A lone tryptophan sits among tyrosines, phenylalanines and charged side chains in a mostly helical site on our target, a bacterial antitoxin SocA-like Panacea domain-containing protein. Every structure and binding outcome here comes from computer prediction, not from measurement.

The target sequence: MVYDGREIANFILDFCDKKNVRVSNLALQKILYFCHVWSLVKLDQPLIRHQFEAWQFGPVLQYVYREFKDFEKQPITSRAYKLDAQTGQKYKAAYCLDSPTQELLENVVGFYSRLPASYLVDLSHAKGGPWDIVYNHTEKVRPGMKIDNACIRQYYSEANDDYRRFVC

The starting design, an 86-residue minibinder: MSEEDEEDKIALEVLLKKFKNPRIKELLKELSKELPGIPISIILMHLEPHFFRYFKNGGSSSSSSSSSEADEEVIKVLEKILKQVR

Folding the sequences together gives this model.
């Protein structure tokens, strides 16, 4: 299944609240990104419908970032909302994850939410990784450059295949 | 996919047998204690992409400085993660 980034953001925030873990907007963006990475690697499917952009401090979903911009560096205490196009009413983005996705994301969020935002940024900046190639590619790199799923698959699926062969 | 997840759950035992460096073994055990229930594969994906190819291609020290450098890179990553989760 492919989800809206606001739905996955609300899943992450609800999960972290249950664990008494505070999440900033910057941390949320990196956790969203790695959730998407692991869905591509383990489930061979994109998690989030929209593409991440390569920003100075790592991958970002712009529309989710804007949802929480007023928190700045403080922990997020609200949730993401959608707009009903017919009524003009805002409603909280609901998520209904299938069982394989929920199990995966609980593990992924459980790990990455334990890391400070600055270290999450460092992990997303992996040399030769999807962010690095897009952001640091020569004169054509600009803020807002999209990170393709193919680029993510190429880097992280190769590493996962190597891991699987090593442990088998 | 289910088979892959089951293999991730037992991967710590396999990794402890495959790594010879005692410091790496210690770090993996400590990480498993700090992150109970988290598949070790998620943690290890942040090692360099060629790391597992290095060990697969003979991984033992035909050159001790080359093997030692790979071990030091693994140790750095594992120590950094452990510091962050504590």
């Amino acid at each position: 299944m492919v989800y809206d980034g606001r739905e996955i953001a609300n899943f992450i925030l609800d999960f972290c609240d249950k664990k008494n873990v505070r999440v900033s907007n910057l941390a949320l963006q990196k956790i969203l990104y790695f959730c998407h990475v692991w869905s591509l690697v383990k489930l061979d499917q994109p998690l989030i419908r929209h593409q991440f952009e390569a920003w100075q401090f790592g991958p970002v979903l712009q529309y989710v970032y804007r949802e929480f911009k007023d928190f700045e560096k403080q922990p997020i205490t609200s949730r993401a909302y959608k707009l009903d196009a017919q009524t003009g009413q805002k409603y909280k983005a609901a998520y209904c994850l299938d069982s394989p996705t929920q199990e995966l994301l609980e593990n992924v969020v459980g790990f990455y939410s334990r890391l400070p935002a600055s270290y999450l940024v460092d992990l997303s900046h992996a040399k030769g990784g999807p962010w690095d190639i897009v952001y640091n590619h020569t004169e054509k790199v600009r803020p807002g450059m999209k990170i393709d799923n193919a680029c993510i698959r190429q880097y992280y699926s190769e590493a996962n295949d190597d891991y699987r062969r090593f442990v088998c | 996919m289910s088979e892959e997840d089951e293999e991730d759950k037992i991967a710590l035992e396999v990794l402890l047998k495959k790594f010879k460096n005692p410091r790496i073994k210690e770090l993996l055990k400590e990480l498993s204690k700090e992150l109970p229930g988290i598949p070790i594969s998620i943690i290890l994906m942040h090692l360099e992409p060629h790391f597992f190819r290095y060990f697969k291609n003979g991984g033992s020290s035909s050159s001790s400085s080359s093997s030692s450098e790979a071990d030091e890179e693994v140790i750095k990553v594992l120590e950094k993660i452990l510091k962050q989760v504590r």

In the starting model, the binder's third helix lies against the target's Trp38, Phe111 and Tyr163. Its first helix meets Phe166 and Val167, and its fourth reaches Arg114 and Tyr119. Each round makes substitutions in the binder and compares the result with the parent sequence, the best design so far.

Can you tell whether valine in place of Leu35, with leucine in place of Phe55, damages the interface? Yes, predicted binding suffers badly. In the parent sequence, loop residue Leu35 rests on the target's Phe111 and Arg114, and Phe55 on its Phe166. The variant has no reliable pose, so there are no new contacts to compare. Both side chains shrink, but neither can be blamed alone.

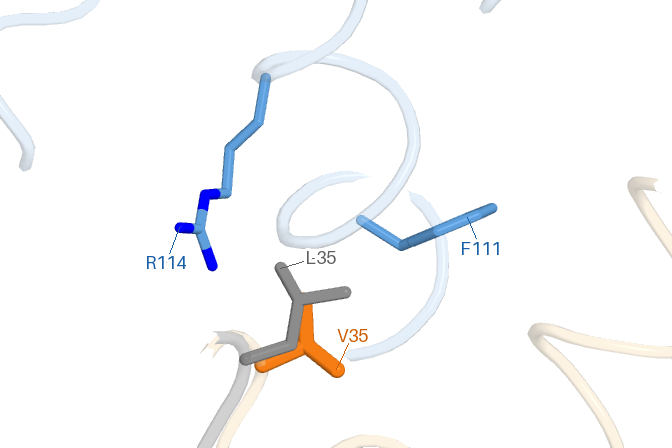
Valine in place of Leu35 by Phe111 and Arg114, with the old side chain gray, the new one orange and target residues blue. The close-ups each come from a single predicted structure, whose polar contacts are dashed; some don't hold up in repeat predictions, and the text doesn't count them.

Is predicted binding lower or higher with methionine in place of Glu4, valine in place of Pro49 and histidine in place of Lys56? Much lower. Position 49, in the third helix, trades the target's Tyr155 for Tyr156 and Ala159, while Met4 and His56 find no steady partner. The pose shifts, and the binder's Leu15 and Lys18 lose contacts near the end of the target chain. This may outweigh removing Lys56 from beside the target's like-charged Arg165.

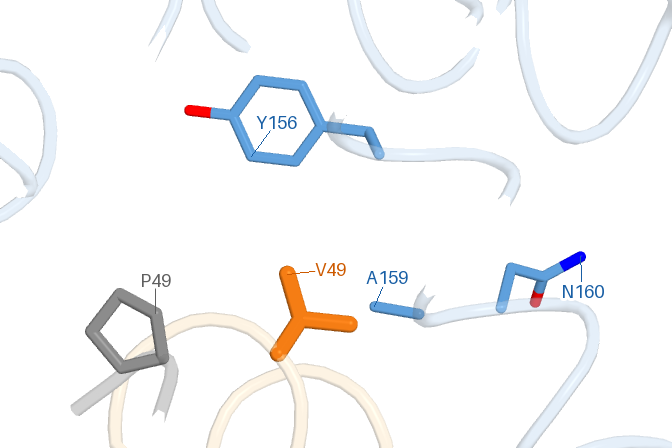
Valine in place of Pro49 near Tyr156, Ala159 and Asn160, with the old binder laid onto the new pose.

True or false: asparagine in place of Val14 strengthens predicted binding. False; it becomes far weaker. This first-helix position still touches the target's Val167 and even adds a hydrogen bond to its backbone. A polar amide probably suits that greasy neighbor poorly, and asparagine is also a weak helix former.

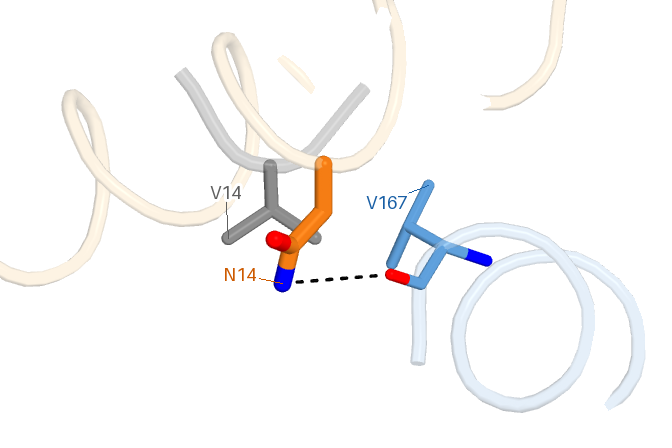
Asparagine in place of Val14, beside Val167.

Does tryptophan in place of Ile38 harm the interface? Yes, binding is predicted to weaken. The loop isoleucine lies over the target's Gly110 and Phe111, whereas the large ring meets Asn107, Val108 and Phe111. Its bulk may be what shifts the pose, costing the binder's Leu15, Leu35 and Pro39 a contact each.

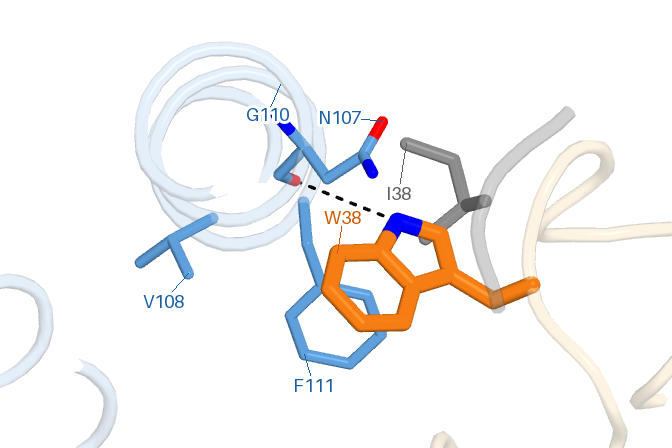
Tryptophan in place of Ile38, with Asn107, Val108, Gly110 and Phe111.

Does predicted binding fall or rise with alanine in place of Gln84? It rises, and this variant becomes the parent sequence. In the fourth helix, glutamine touches the target's Pro116 and Tyr119, while alanine keeps Pro116 and lets go of Tyr119. The contacts alone do not explain the gain, though a small, helix-favoring residue may sit more comfortably here.

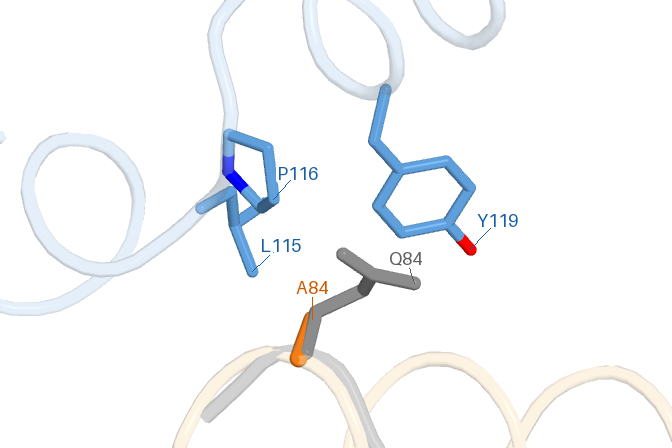
Alanine in place of Gln84, near Leu115, Pro116 and Tyr119.

True or false: valine in place of Glu48, with alanine in place of Val85, improves modelled binding. False; it drops sharply. Val48 reaches the target's Ala159 and Tyr163, where glutamate had no steady contact. Ala85 keeps a backbone hydrogen bond to the target's Arg114 but no longer nestles against it, and the binder's Glu34 loses its salt bridge to that arginine. A looser hold on Arg114 is a plausible cause.

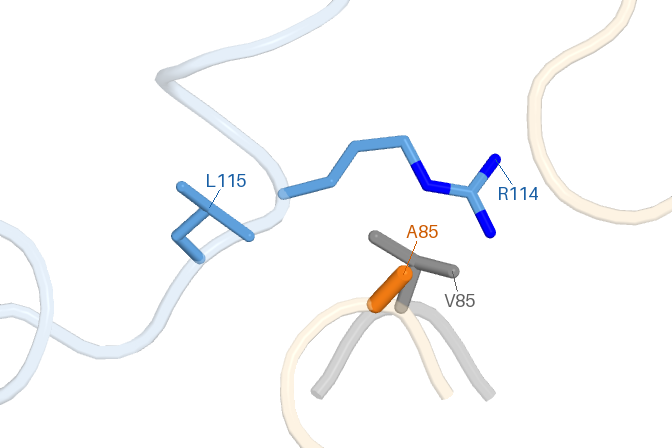
Alanine in place of Val85, next to Arg114 and Leu115.

Would you expect leucine in place of both Ile40 and Met45 to damage the interface? No, predicted binding holds about level, and the parent sequence stays. Position 40 only grazes the target's Tyr163 either way. Leu45 keeps methionine's contacts with the target's Trp38, Ala159 and Asn160, exchanging Tyr163 for Tyr156. Either hydrophobic side chain seems to fill this space.

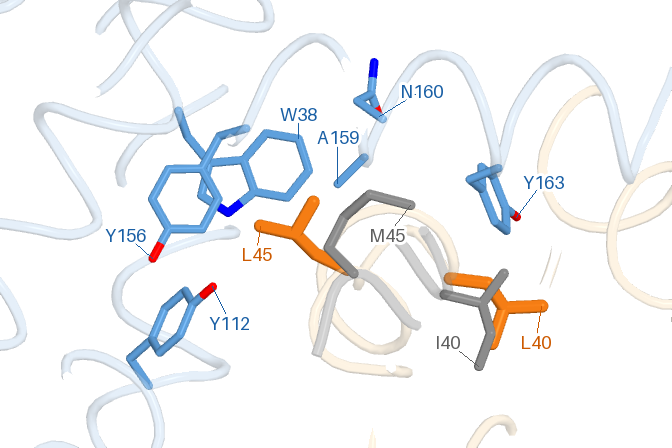
Leucine in place of Met45 and Ile40, among Trp38, Tyr156, Ala159, Asn160 and Tyr163.

Is computed binding lower or higher with leucine in place of Ile40, glutamate in place of Ser41 and valine in place of Glu48? Higher, and all three carry forward. Serine touches the target's Tyr163 and hydrogen-bonds to its Lys42. The longer glutamate lies along Trp38 and Tyr163 and forms salt bridges with both Lys42 and Arg164. Val48 adds contact with the target's Asp162 and Tyr163, while Leu40 stays peripheral. The charge pairing is an appealing explanation, but this round cannot divide the credit.

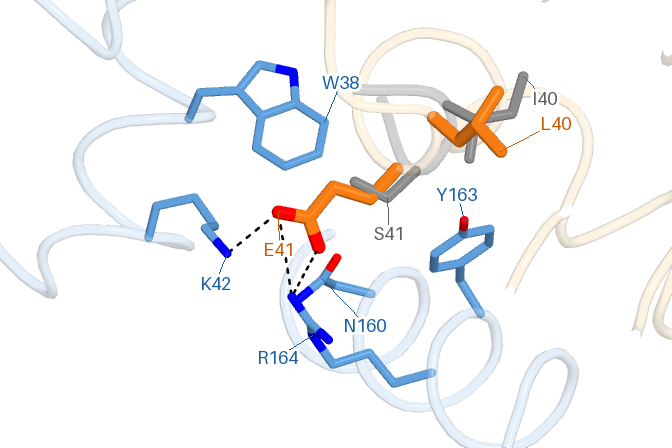
Glutamate in place of Ser41 and leucine in place of Ile40, with Trp38, Lys42, Tyr163 and Arg164.

True or false: glutamate in place of Pro39, with leucine in place of Phe51, tightens predicted binding. False; it is much weaker. Position 39 leaves the target's Asn107 for Phe111 and a salt bridge with Arg114. Leu51 loses phenylalanine's contact with the target's Phe166, as do the binder's Leu15 and Phe19. The new bridge may be too little to repay that loss and the removal of a loop-stiffening proline.

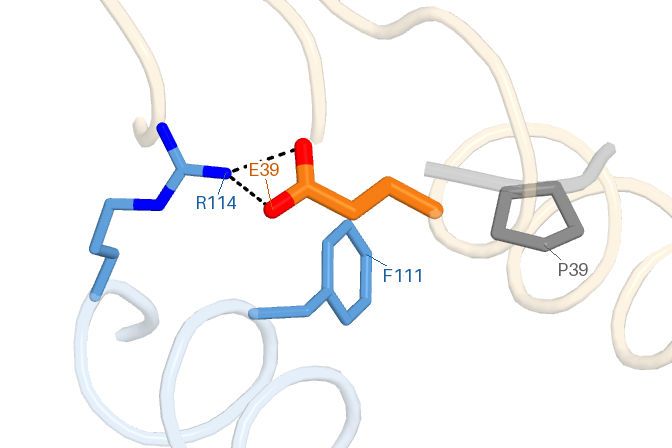
Glutamate in place of Pro39 near Phe111 and Arg114, with the old binder laid onto the new pose.

Can you say whether isoleucine in place of Glu41, with leucine in place of Phe55, hurts the interface? Yes, predicted binding suffers greatly. Ile41 still touches the target's Trp38 and Tyr163 but cannot form either salt bridge. Leu55 stays on the target's Phe166, yet the binder's Phe19 and Phe51 slip off it. Both regions may contribute.

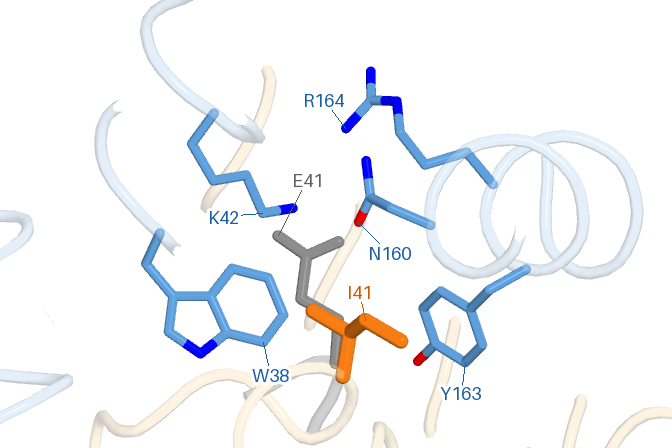
Isoleucine in place of Glu41, among Trp38, Lys42, Tyr163 and Arg164.

Is binding expected to be lower or higher with aspartate in place of both Glu7 and Glu41, and alanine in place of Leu44? Far lower. In the first helix, Asp7 loses glutamate's salt bridge to the target's Arg164. Asp41 keeps both of its bridges but no longer reaches the target's Trp38, and Ala44 offers Tyr163 only a methyl group. All three side chains shorten, suggesting that reach matters as well as charge.

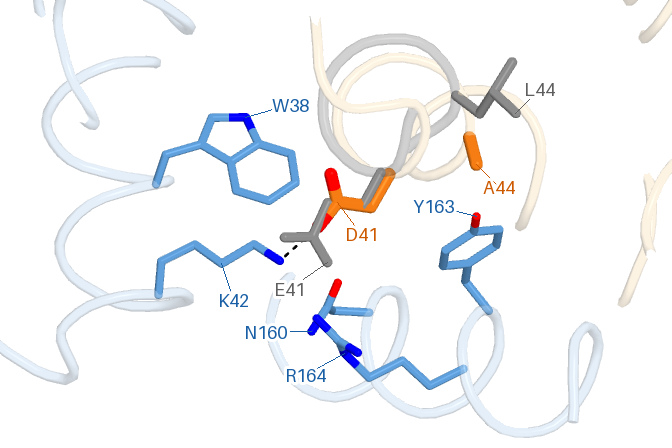
Aspartate in place of Glu41 and alanine in place of Leu44, with Trp38, Lys42, Tyr163 and Arg164.

True or false: isoleucine in place of Leu40, with glutamine in place of Ala84, strengthens modelled binding. False; it weakens greatly. Position 40 still only brushes the target's Tyr163. Gln84 regains the target's Tyr119 but gives up Leu115, which alanine touches in the parent sequence. Since alanine helped here on its own, glutamine is the likelier cause.

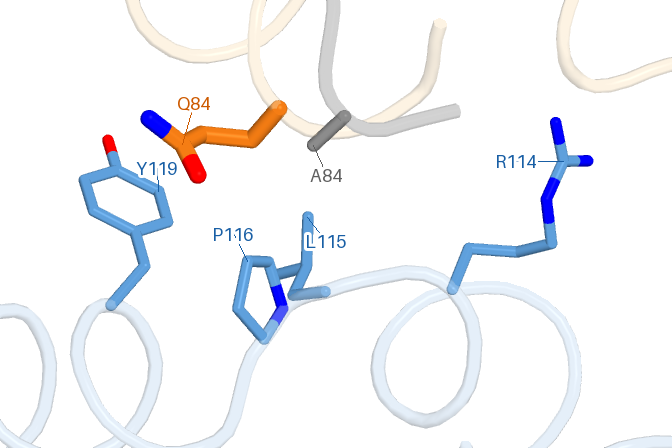
Glutamine in place of Ala84, near Leu115, Pro116 and Tyr119.

Does isoleucine in place of Glu41, by itself, damage the interface? Yes, predicted binding declines. Contact with the target's Trp38 and Tyr163 survives, but the bridges to Lys42 and Arg164 vanish, which points to the value of a negative charge here. The drop is smaller than when Leu55 came with it, implying that losing Phe55 has its own cost.

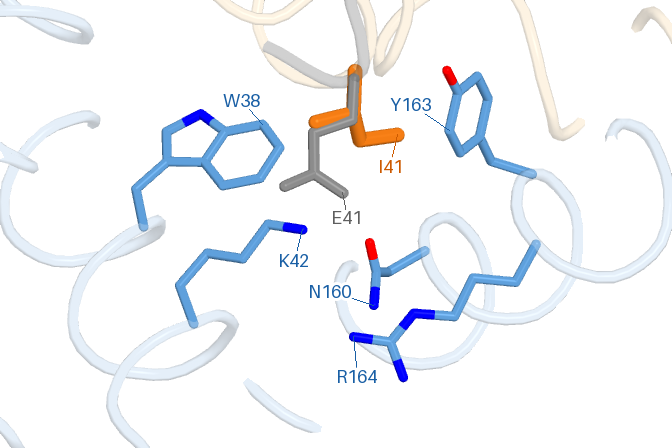
Isoleucine alone in place of Glu41, with Trp38, Lys42, Tyr163 and Arg164.

Is predicted binding lower or higher with methionine in place of Phe51 and lysine in place of Phe52? Higher, and both enter the parent sequence. Met51 preserves contact with the target's Phe166. Phe52 by now hardly reaches the target's Asp162, whereas lysine forms a salt bridge with it and lays its carbon chain against Phe166. Lysine plausibly suits this mixed acidic and aromatic surface, though neither substitution is tested alone.

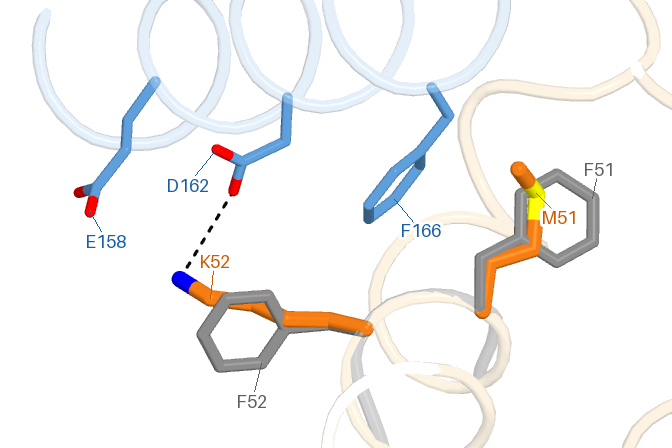
Lysine in place of Phe52 and methionine in place of Phe51, near Glu158, Asp162 and Phe166.

True or false: leucine in place of Met45, asparagine in place of Ser63 and methionine in place of Ile81 together improve predicted binding. False; it is essentially unchanged, so the parent sequence stays. Leu45 keeps the target's Trp38 and Tyr156 and adds Ala159 and Asn160. Met81 touches the target's Phe111 and Tyr119 just as isoleucine does, and loop position 63 has no steady contact either way.

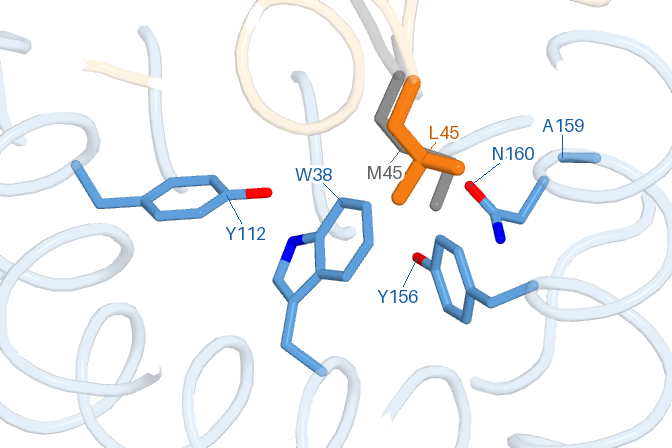
Leucine in place of Met45, among Trp38, Tyr156, Ala159 and Asn160.

The best design overall carries Leu40, Glu41, Val48, Met51, Lys52 and Ala84. It has a confidently modelled interface and is predicted to bind far better than the start.

Its sequence: MSEEDEEDKIALEVLLKKFKNPRIKELLKELSKELPGIPLEIILMHLVPHMKRYFKNGGSSSSSSSSSEADEEVIKVLEKILKAVR

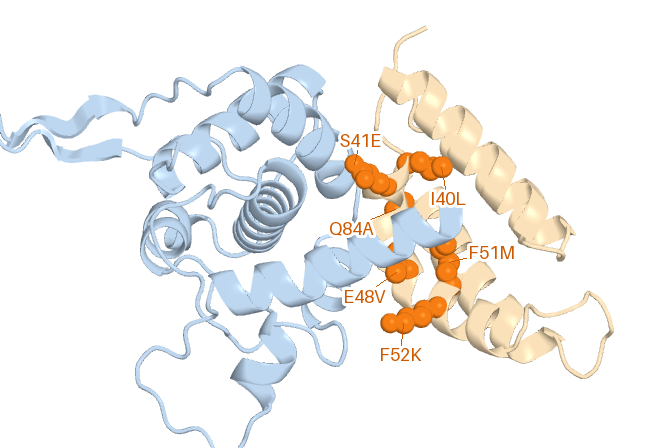
The whole final complex, target pale blue and binder pale orange, with side chains that differ from the start as orange spheres.

For this target, the predictions favor a hydrophobic face with well-placed charges. The binder's Leu35, Ile38, Ile42, Ile43 and Ile81 cover the target's Phe111, methionine or leucine at 45 meets Trp38, and Leu44 and Val48 meet Tyr163. Binder His46 hydrogen-bonds to the target's Tyr112, though it is never varied. Glutamate at 41 is favored for pairing with the target's Lys42 and Arg164, and lysine at 52, alongside Met51, for Asp162. The models also prefer Phe55 against the target's Phe166, a nonpolar residue at 14 against Val167, and a small alanine at 84.

The predictions argue against tryptophan at binder position 38, asparagine at 14, glutamine at 84 and isoleucine at 41. Shortening Leu35, Leu44 or Val85, or replacing Pro39 or Pro49, also looks risky, although those substitutions are only tried in combination.